The target is a Sel1 repeat family protein from Panagrolaimus sp. PS1159: MGGINEAQHALGLAYEYGIGINKDCQKAAKWYEKAVKKGFIASAYKLGELYSNGLGVEKSDIKAFYHFKFGADEGDTEAMINLANSYIIADGTEKL

The starting binder is an antibody Fv: VH: EVQLVESGGGLVQPKGSLKLSCAASGFTFSDFIMNWVRQAPGKGLEWVARIQTKSNSYATYYADSVKDRFTISRDDSQSMLYLQMNNLKTEDTAMYYCVRNRHYKYDSSSPVDPEYWGQGTLVTVSA VL: DIQMTQSTSSLSASLGDRVTISCRASQDIFNAVNWYQQKPDGTVKVLIYYSDVLQSGVPSRFSGSGSGTDYSLTISNLEQEDIATYFCQQRIDPPWTFGGGTKLEIK

Structure prediction before any mutation:
């Protein structure tokens, strides 16, 4: 319960990428939501990515948009910079 | 001890102007998204305007009811939030609250700073 | 704009009671709802973030719940200091609208 928003985000990452456990994007989404609730805004952007790509959740551009927007409108400036970098990397990977 | 102290309210005639101020202390003002929220007498709360931090280029948002008439601004060096209100209407009569956003953290090593509300300043627009 | 509806504008209850205040959004707001207490002197404090996260220092007798369009604030074991008006606010899309408020009185 305590000290837990970073740990919840890390569990989201572990389930998303299968780090030390079997990959399970549905569980990743649930852990990311818990982390956002505790103030770890990078998880809001990860949720948006899962919805944008339909990973562990039903694909929804509308839900993706609102999770991205919630993060941006409520988020720390530093988290916004890191999210933007994540988009640049993902977009560049698609072009390559 | 976080403090937000609003000032600049008063009685003004329709089509007049006022500038509200909010003096902030007890926290690093430049790190926080800031808002104005108002409450007309006997009515509920209405969000009015928001201003982002410097890292998001001080982007601003307005309720449709005040857009093009009100301007939110901030002076981070003086820890001041402002609301310039032009072309005032009787429906702008309200208590105006200065509101500090919850500070969401990218890294959990620091406590999340709570949303905080000032005590408000009264604006009365009356012929 | 997203409309937030608190269907009960005023509520009376006894000390020690459990009450539930409801808030309905005109569309899914993905748990992005806050709950506020406004005391009779006009002082406003946040109680709940993101549907169910209690603000530090708020008594545990306050709790939030809900999903989709339907959200609730529950106050258990009512105390005299809980006399206030309670507002929900959606945080998903500007304008970040509030519900109309529910005034709680204790008899």
């Amino acid at each position: 319960m305590g000290g837990i928003n970073e740990a919840q985000h890390a569990l989201g990452l572990a389930y998303e990428y299968g780090i030390g456990i079997n990959k399970d994007c549905q569980k990743a989404a649930k852990w990311y939501e818990k982390a956002v609730k505790k103030g770890f805004i990078a998880s809001a952007y990860k949720l948006g990515e899962l919805y944008s790509n339909g990973l562990g959740v039903e694909k929804s551009d509308i839900k993706a948009f609102y999770h991205f927007k919630f993060g941006a409108d409520e988020g720390d400036t530093e988290a916004m910079i890191n999210l933007a970098n994540s988009y640049i990397i993902a977009d560049g990977t698609e072009k390559l | 001890e976080v403090q937000l102290v609003e000032s600049g309210g008063g009685l003004v005639q329709p089509k007049g102007s006022l500038k509200l101020s909010c003096a902030a202390s007890g926290f690093t003002f430049s790190d926080f998204i800031m808002n104005w929220v108002r409450q007309a007498p006997g009515k509920g709360l209405e969000w009015v305007a928001r201003i982002q931090t410097k890292s998001n280029s001080y982007a601003t948002y307005y309720a449709d009811s005040v857009k093009d008439r009100f301007t939110i601004s901030r002076d981070d060096s003086q820890s001041m939030l402002y609301l310039q209100m032009n072309n005032l209407k009787t429906e702008d009569t309200a208590m105006y609250y200065c509101v500090r956003n919850r500070h969401y953290k990218y890294d959990s090593s620091s406590p999340v700073d709570p949303e905080y509300w000032g005590q408000g300043t009264l604006v009365t627009v009356s012929a | 704009d997203i409309q937030m509806t608190q269907s009960t504008s005023s509520l009376s209850a006894s000390l020690g009671d459990r009450v539930t205040i409801s808030c309905r959004a005109s569309q899914d707001i993905f748990n992005a709802v806050n709950w506020y207490q406004q005391k009779p002197d006009g002082t406003v404090k946040v109680l709940i973030y993101y549907s169910d996260v209690l603000q530090s220092g708020v008594p545990s007798r306050f709790s939030g719940s809900g999903s989709g369009t339907d959200y609730s604030l529950t106050i258990s074991n009512l105390e005299q200091e809980d006399i206030a008006t309670y507002f929900c606010q959606q945080r998903i899309d500007p304008p970040w609208t509030f519900g109309g408020g529910t005034k709680l009185e204790i008899k």

Numbering runs sequentially along each chain. Binder residues are marked heavy or light, and all others are the target's. The site is mostly helical. Its acidic D73 and E74 meet heavy R50 and light R91, its aromatic Y66 and F70 lie against light I92, and K37 pairs with light D52. The heavy CDR3 loop follows the target from G39 to A42. Every structure and outcome here is a computed prediction, not a laboratory measurement.

Should the variant heavy D107->Y/light I92->P bind worse than the starting design? Yes, it is predicted to bind worse. Light I92 rests on Y66 and F70, while heavy D107 only grazes F40. The variant has no reliable pose, but proline may sacrifice hydrophobic packing and bend the loop. The start remains our working design.

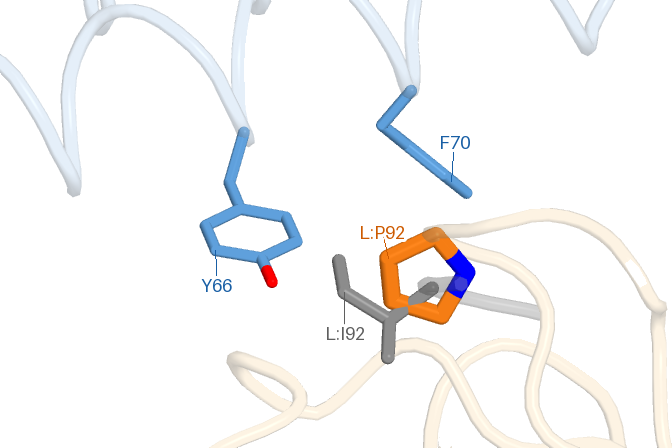
Light I92->P beside target Y66 and F70, with the old side chain gray, the new one orange and the target residues blue. Only one of the repeated predictions is pictured each time, with dashes for its possible hydrogen bonds; a bond that most other predictions lack is treated as absent in the text.

Would heavy Y104->N/light D93->V make binding worse or better? Far better, by prediction. Heavy Y104 lies against G39, I41 and E74, whereas the smaller asparagine stays on G39 and hydrogen bonds to its backbone. Light V93 gives up a salt bridge to K69 but still touches K69 and Y66. Heavy K105 loses its backbone bond to G39, and heavy S108 loses its hold on E6. A compact polar group at the loop and a nonpolar one beside Y66 may outweigh those losses, though we cannot divide the credit. Both mutations enter the working design.

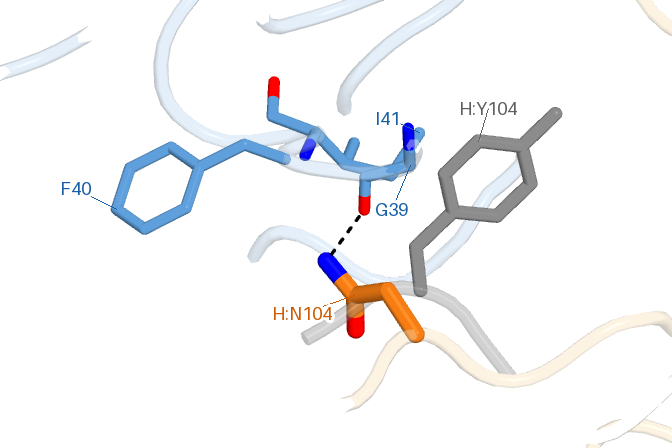
Heavy Y104->N near target G39, F40 and I41, with the old binder laid onto the new pose.

Should we worry about heavy Q52->S/light D52->E? Yes, predicted binding worsens sharply. Heavy Q52 hydrogen bonds to the backbone of A72 and D73, and light D52 forms a salt bridge with K37. No dependable pose emerges, but length may matter: serine could fall short, and glutamate could overshoot. We keep neither.

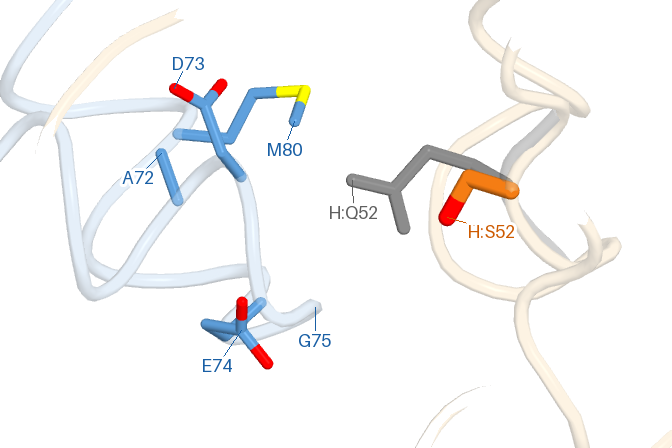
Heavy Q52->S laid onto the earlier pose, near target A72, D73 and E74.

What is heavy D107->P/heavy S108->G likely to do? It is expected to diminish binding greatly, so we leave it. Both original residues merely brush G2 and G3, which does not explain the result. A rigid proline beside a flexible glycine might reshape the loop, though the variant's placement is uncertain.

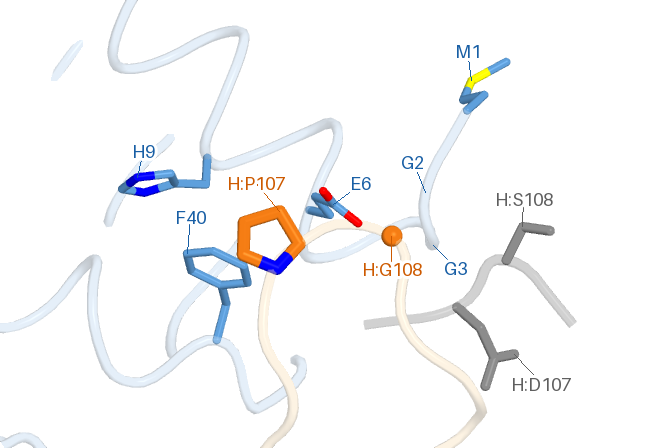
Heavy D107->P/heavy S108->G laid onto the earlier pose, near target G2, G3, E6 and F40.

Does heavy Q52->E/heavy D107->Y raise, lower or preserve binding? It lowers predicted binding steeply, with no settled pose, and is dropped. Glutamate lacks the amide donor that heavy Q52 can offer the backbone of A72 and D73, and it brings negative charge to an acidic patch. The tyrosine, replacing a marginal contact with G2 and G3, may contribute too.

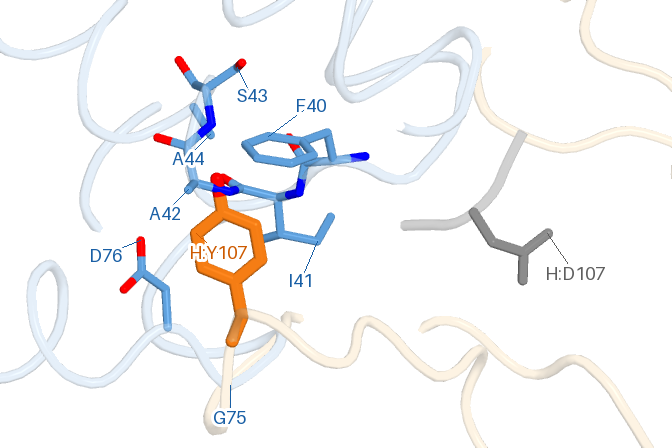
Heavy D107->Y laid onto the earlier pose, near target F40, I41, A42 and D76.

Is binding enhanced by light I92->V/light W96->H? No, it is predicted to be much diminished. Light I92 covers Y66 and F70, and light W96 leans on D73. Both replacements are smaller and might leave gaps, although there is no trustworthy pose to check. The working design stands.

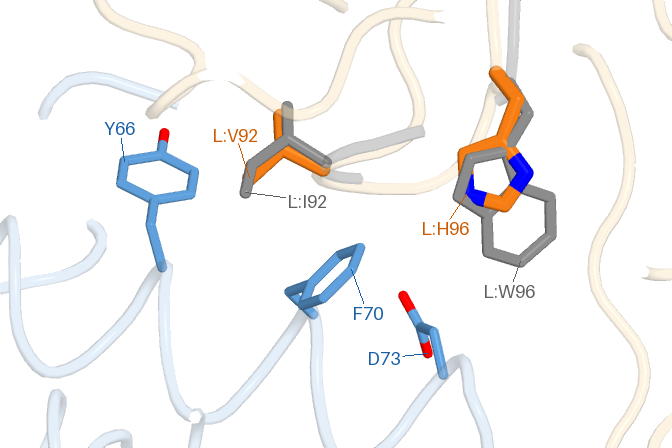
Light I92->V/light W96->H beside target Y66, F70 and D73.

Should heavy N56->F/light R91->F bind worse than the working design? Yes, far worse in the prediction, which finds no convincing placement. Heavy N56 hydrogen bonds to T77 and the G75 backbone and touches M80, while light R91 pairs with E74. Phenylalanine can supply neither those hydrogen bonds nor the charge, a likely reason for the drop. We discard both.

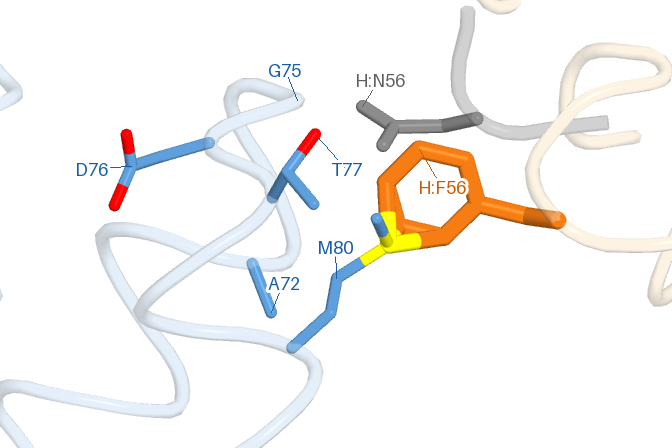
Heavy N56->F beside target G75, T77 and M80.

Suppose we make light Y50->I/light P94->D: is binding worse or better? It is computed to be much worse, and we move on without it. The light Y50 ring spans V36, K37 and F70, a reach isoleucine probably lacks. Light P94 sits against K69, where aspartate could offer a salt bridge but might loosen the loop. The pose is too uncertain to tell.

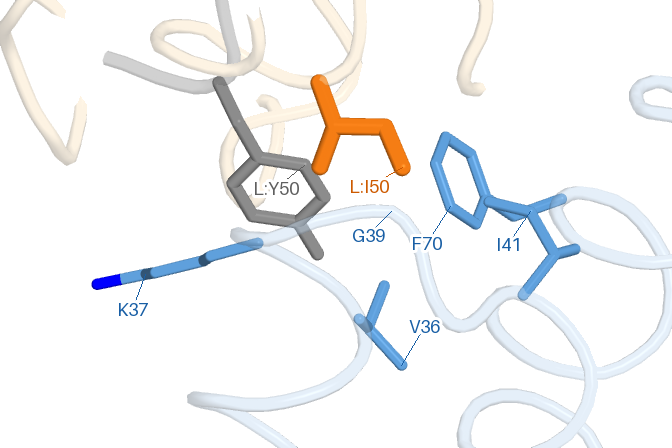
Light Y50->I beside target V36, K37 and F70.

Is heavy Q52->F/heavy D107->Y cause for concern? Yes, binding is predicted to fall a long way, and the pose is unresolved. A phenyl ring cannot reproduce the bonds from heavy Q52 to the A72 and D73 backbone. Yet heavy D107->Y has now appeared in three losing variants, so either mutation could be responsible. Neither is kept.

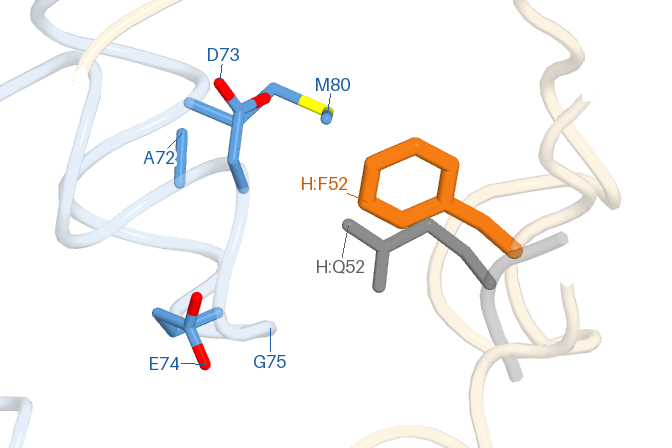
Heavy Q52->F beside target A72, D73 and M80.

What should we expect from heavy S108->I/light Y50->R? A large loss of predicted binding, so the working design holds. Heavy S108 only skims G2 and G3, but light Y50 lies across V36, K37 and F70. Without a firm pose, we can only infer that arginine loses the ring's packing and is repelled by K37.

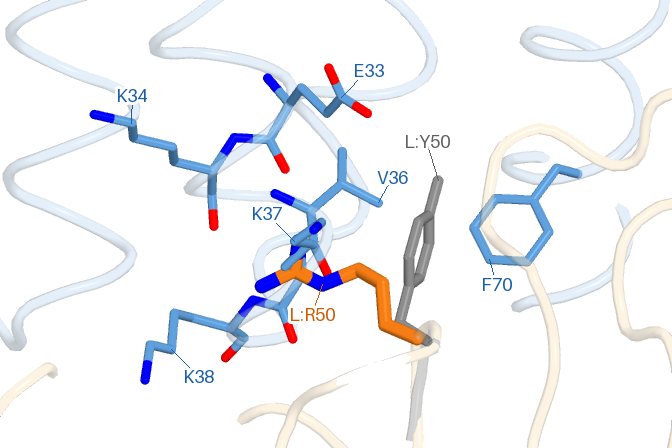
Light Y50->R laid onto the earlier pose, near target V36, K37, K38 and F70.

Will heavy D107->E/heavy D113->Y raise binding, lower it or preserve it? It raises predicted binding, and both mutations join the working design. Heavy E107 keeps the negative charge with longer reach, trading a faint contact with G2 and G3 for one with E6. Heavy position 113 has no lasting target contact before or after. Heavy N56 gains packing against T77, but the contacts explain little of the gain.

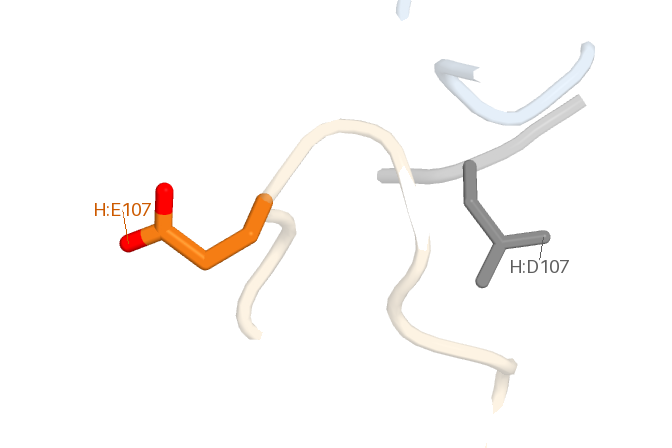
Heavy D107->E, with the old binder laid onto the new pose and no target residue close enough to draw.

Does heavy V112->E/light V53->T enhance binding? No, modelled binding is greatly diminished, and we pass it over. Heavy position 112 shifts from grazing N5 and K38 to grazing K38 and G39. Packing on K37 fades to a slight touch at light position 53, and heavy N56 no longer packs against T77. These small changes hardly account for so large a drop.

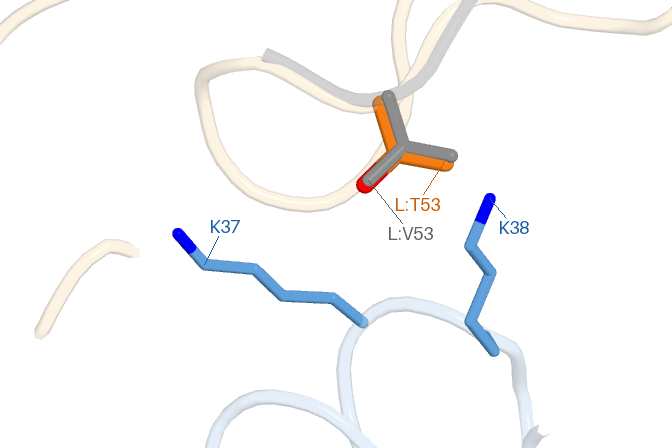
Light V53->T beside target K37 and K38.

Would you expect light N31->Y/light V93->P to bind worse than the working design? Yes, the prediction is far worse, without a credible pose. Light N31 hydrogen bonds to E33, and light V93 rests against Y66. Tyrosine may be too long to keep that bond, and proline may distort light CDR3. Neither goes forward.

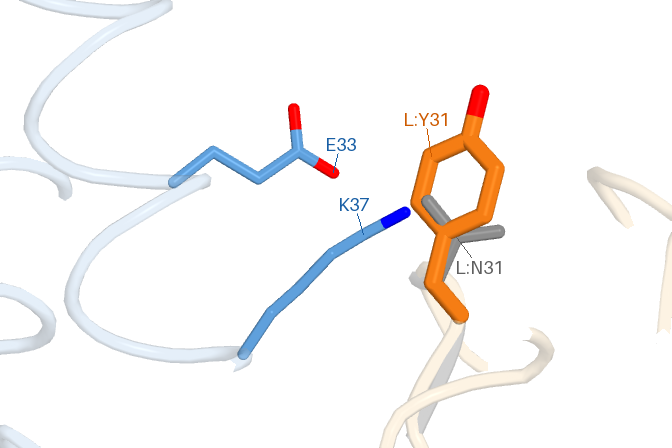
Light N31->Y laid onto the earlier pose, near target E33 and K37.

Would light Y50->N/light V53->P leave binding worse or better? Worse, as modelled, so we set it aside. Light N50 still touches K37 and bonds to the backbone of V36 and K37, but loses the ring's packing on V36 and F70. Light P53 reaches K38 as well as K37, light N31 picks up K37, and light Y49 picks up K38. Meanwhile heavy R102 loses its bond to the K37 backbone, and heavy N56 its packing on T77. The new contacts apparently do not repay the losses.

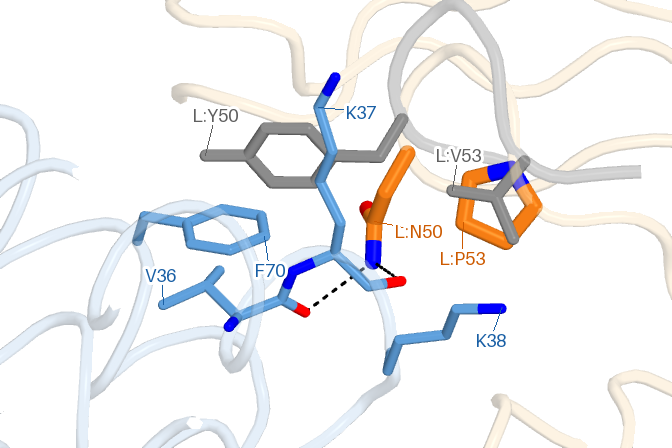
Light Y50->N/light V53->P beside target V36, K37, K38 and F70.

Need we worry about heavy P114->K/light V53->T? No, it is predicted to enhance binding, and it becomes the working design. Light T53 packs against K37 as valine does. Neither residue at heavy position 114 steadily touches the target, yet heavy R102 gains a bond to the V36 backbone and packing on G39, and heavy N104 pairs backbone to backbone with I41. Removing proline may let the loop settle. Light V53->T also appears in the losing variant with heavy V112->E, which suggests that its heavy chain partner makes the difference.

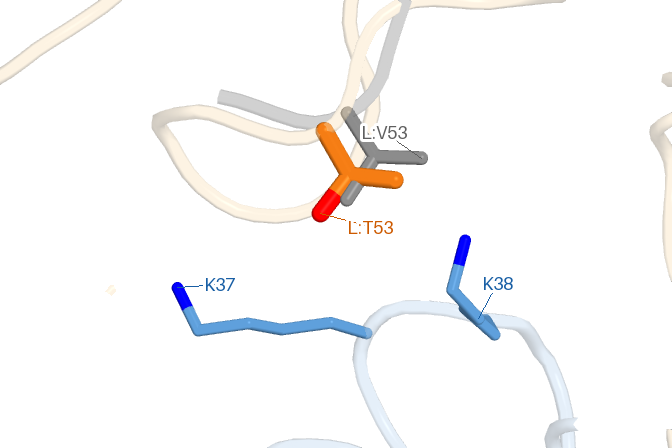
Light V53->T next to target K37 and K38.

The best design overall carries heavy Y104->N/D107->E/D113->Y/P114->K and light V53->T/D93->V. Its interface is confidently modelled, and it is predicted to bind far better than the start.

Its sequence is: VH: EVQLVESGGGLVQPKGSLKLSCAASGFTFSDFIMNWVRQAPGKGLEWVARIQTKSNSYATYYADSVKDRFTISRDDSQSMLYLQMNNLKTEDTAMYYCVRNRHNKYESSSPVYKEYWGQGTLVTVSA VL: DIQMTQSTSSLSASLGDRVTISCRASQDIFNAVNWYQQKPDGTVKVLIYYSDTLQSGVPSRFSGSGSGTDYSLTISNLEQEDIATYFCQQRIVPPWTFGGGTKLEIK

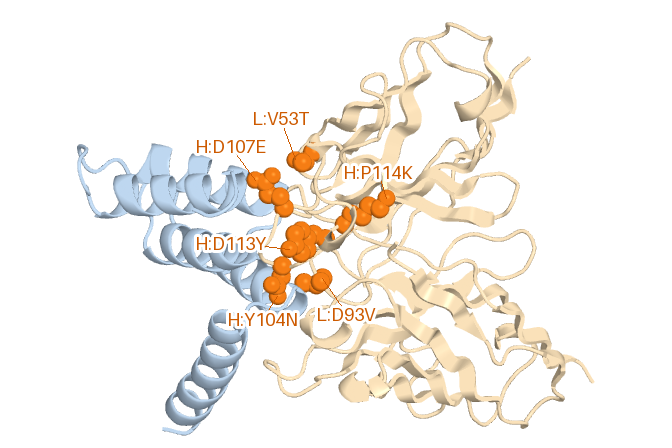
The whole final complex, with the target pale blue, the binder pale orange and the side chains that differ from the start as orange spheres.

So what does this target want? Since the mutations come in pairs, preferences at single positions are inferences. Around D73 and E74, the predictions favor positive charge at heavy R50 and light R91, hydrogen bonding from heavy Q52, N56, Y61 and N101, and a large ring at light W96. Over Y66 and F70 they favor nonpolar packing from light F30, I92 and V93, with aromatic light Y50 reaching across to V36 and K37. Short polar side chains at light N31 and D52 suit E33 and K37.

In heavy CDR3, they favor a loop that bonds to the target's backbone: in the final complex heavy R102 meets V36 and K37, the compact heavy N104 meets I41 and G75, and heavy E107 meets I4 and N5. Heavy positions 113 and 114 may help without steady contact. The predictions disfavor variants that replace the light Y50 ring, shrink light I92 and W96, swap out the polar residues facing the acidic patch, or put new prolines into the binding loops.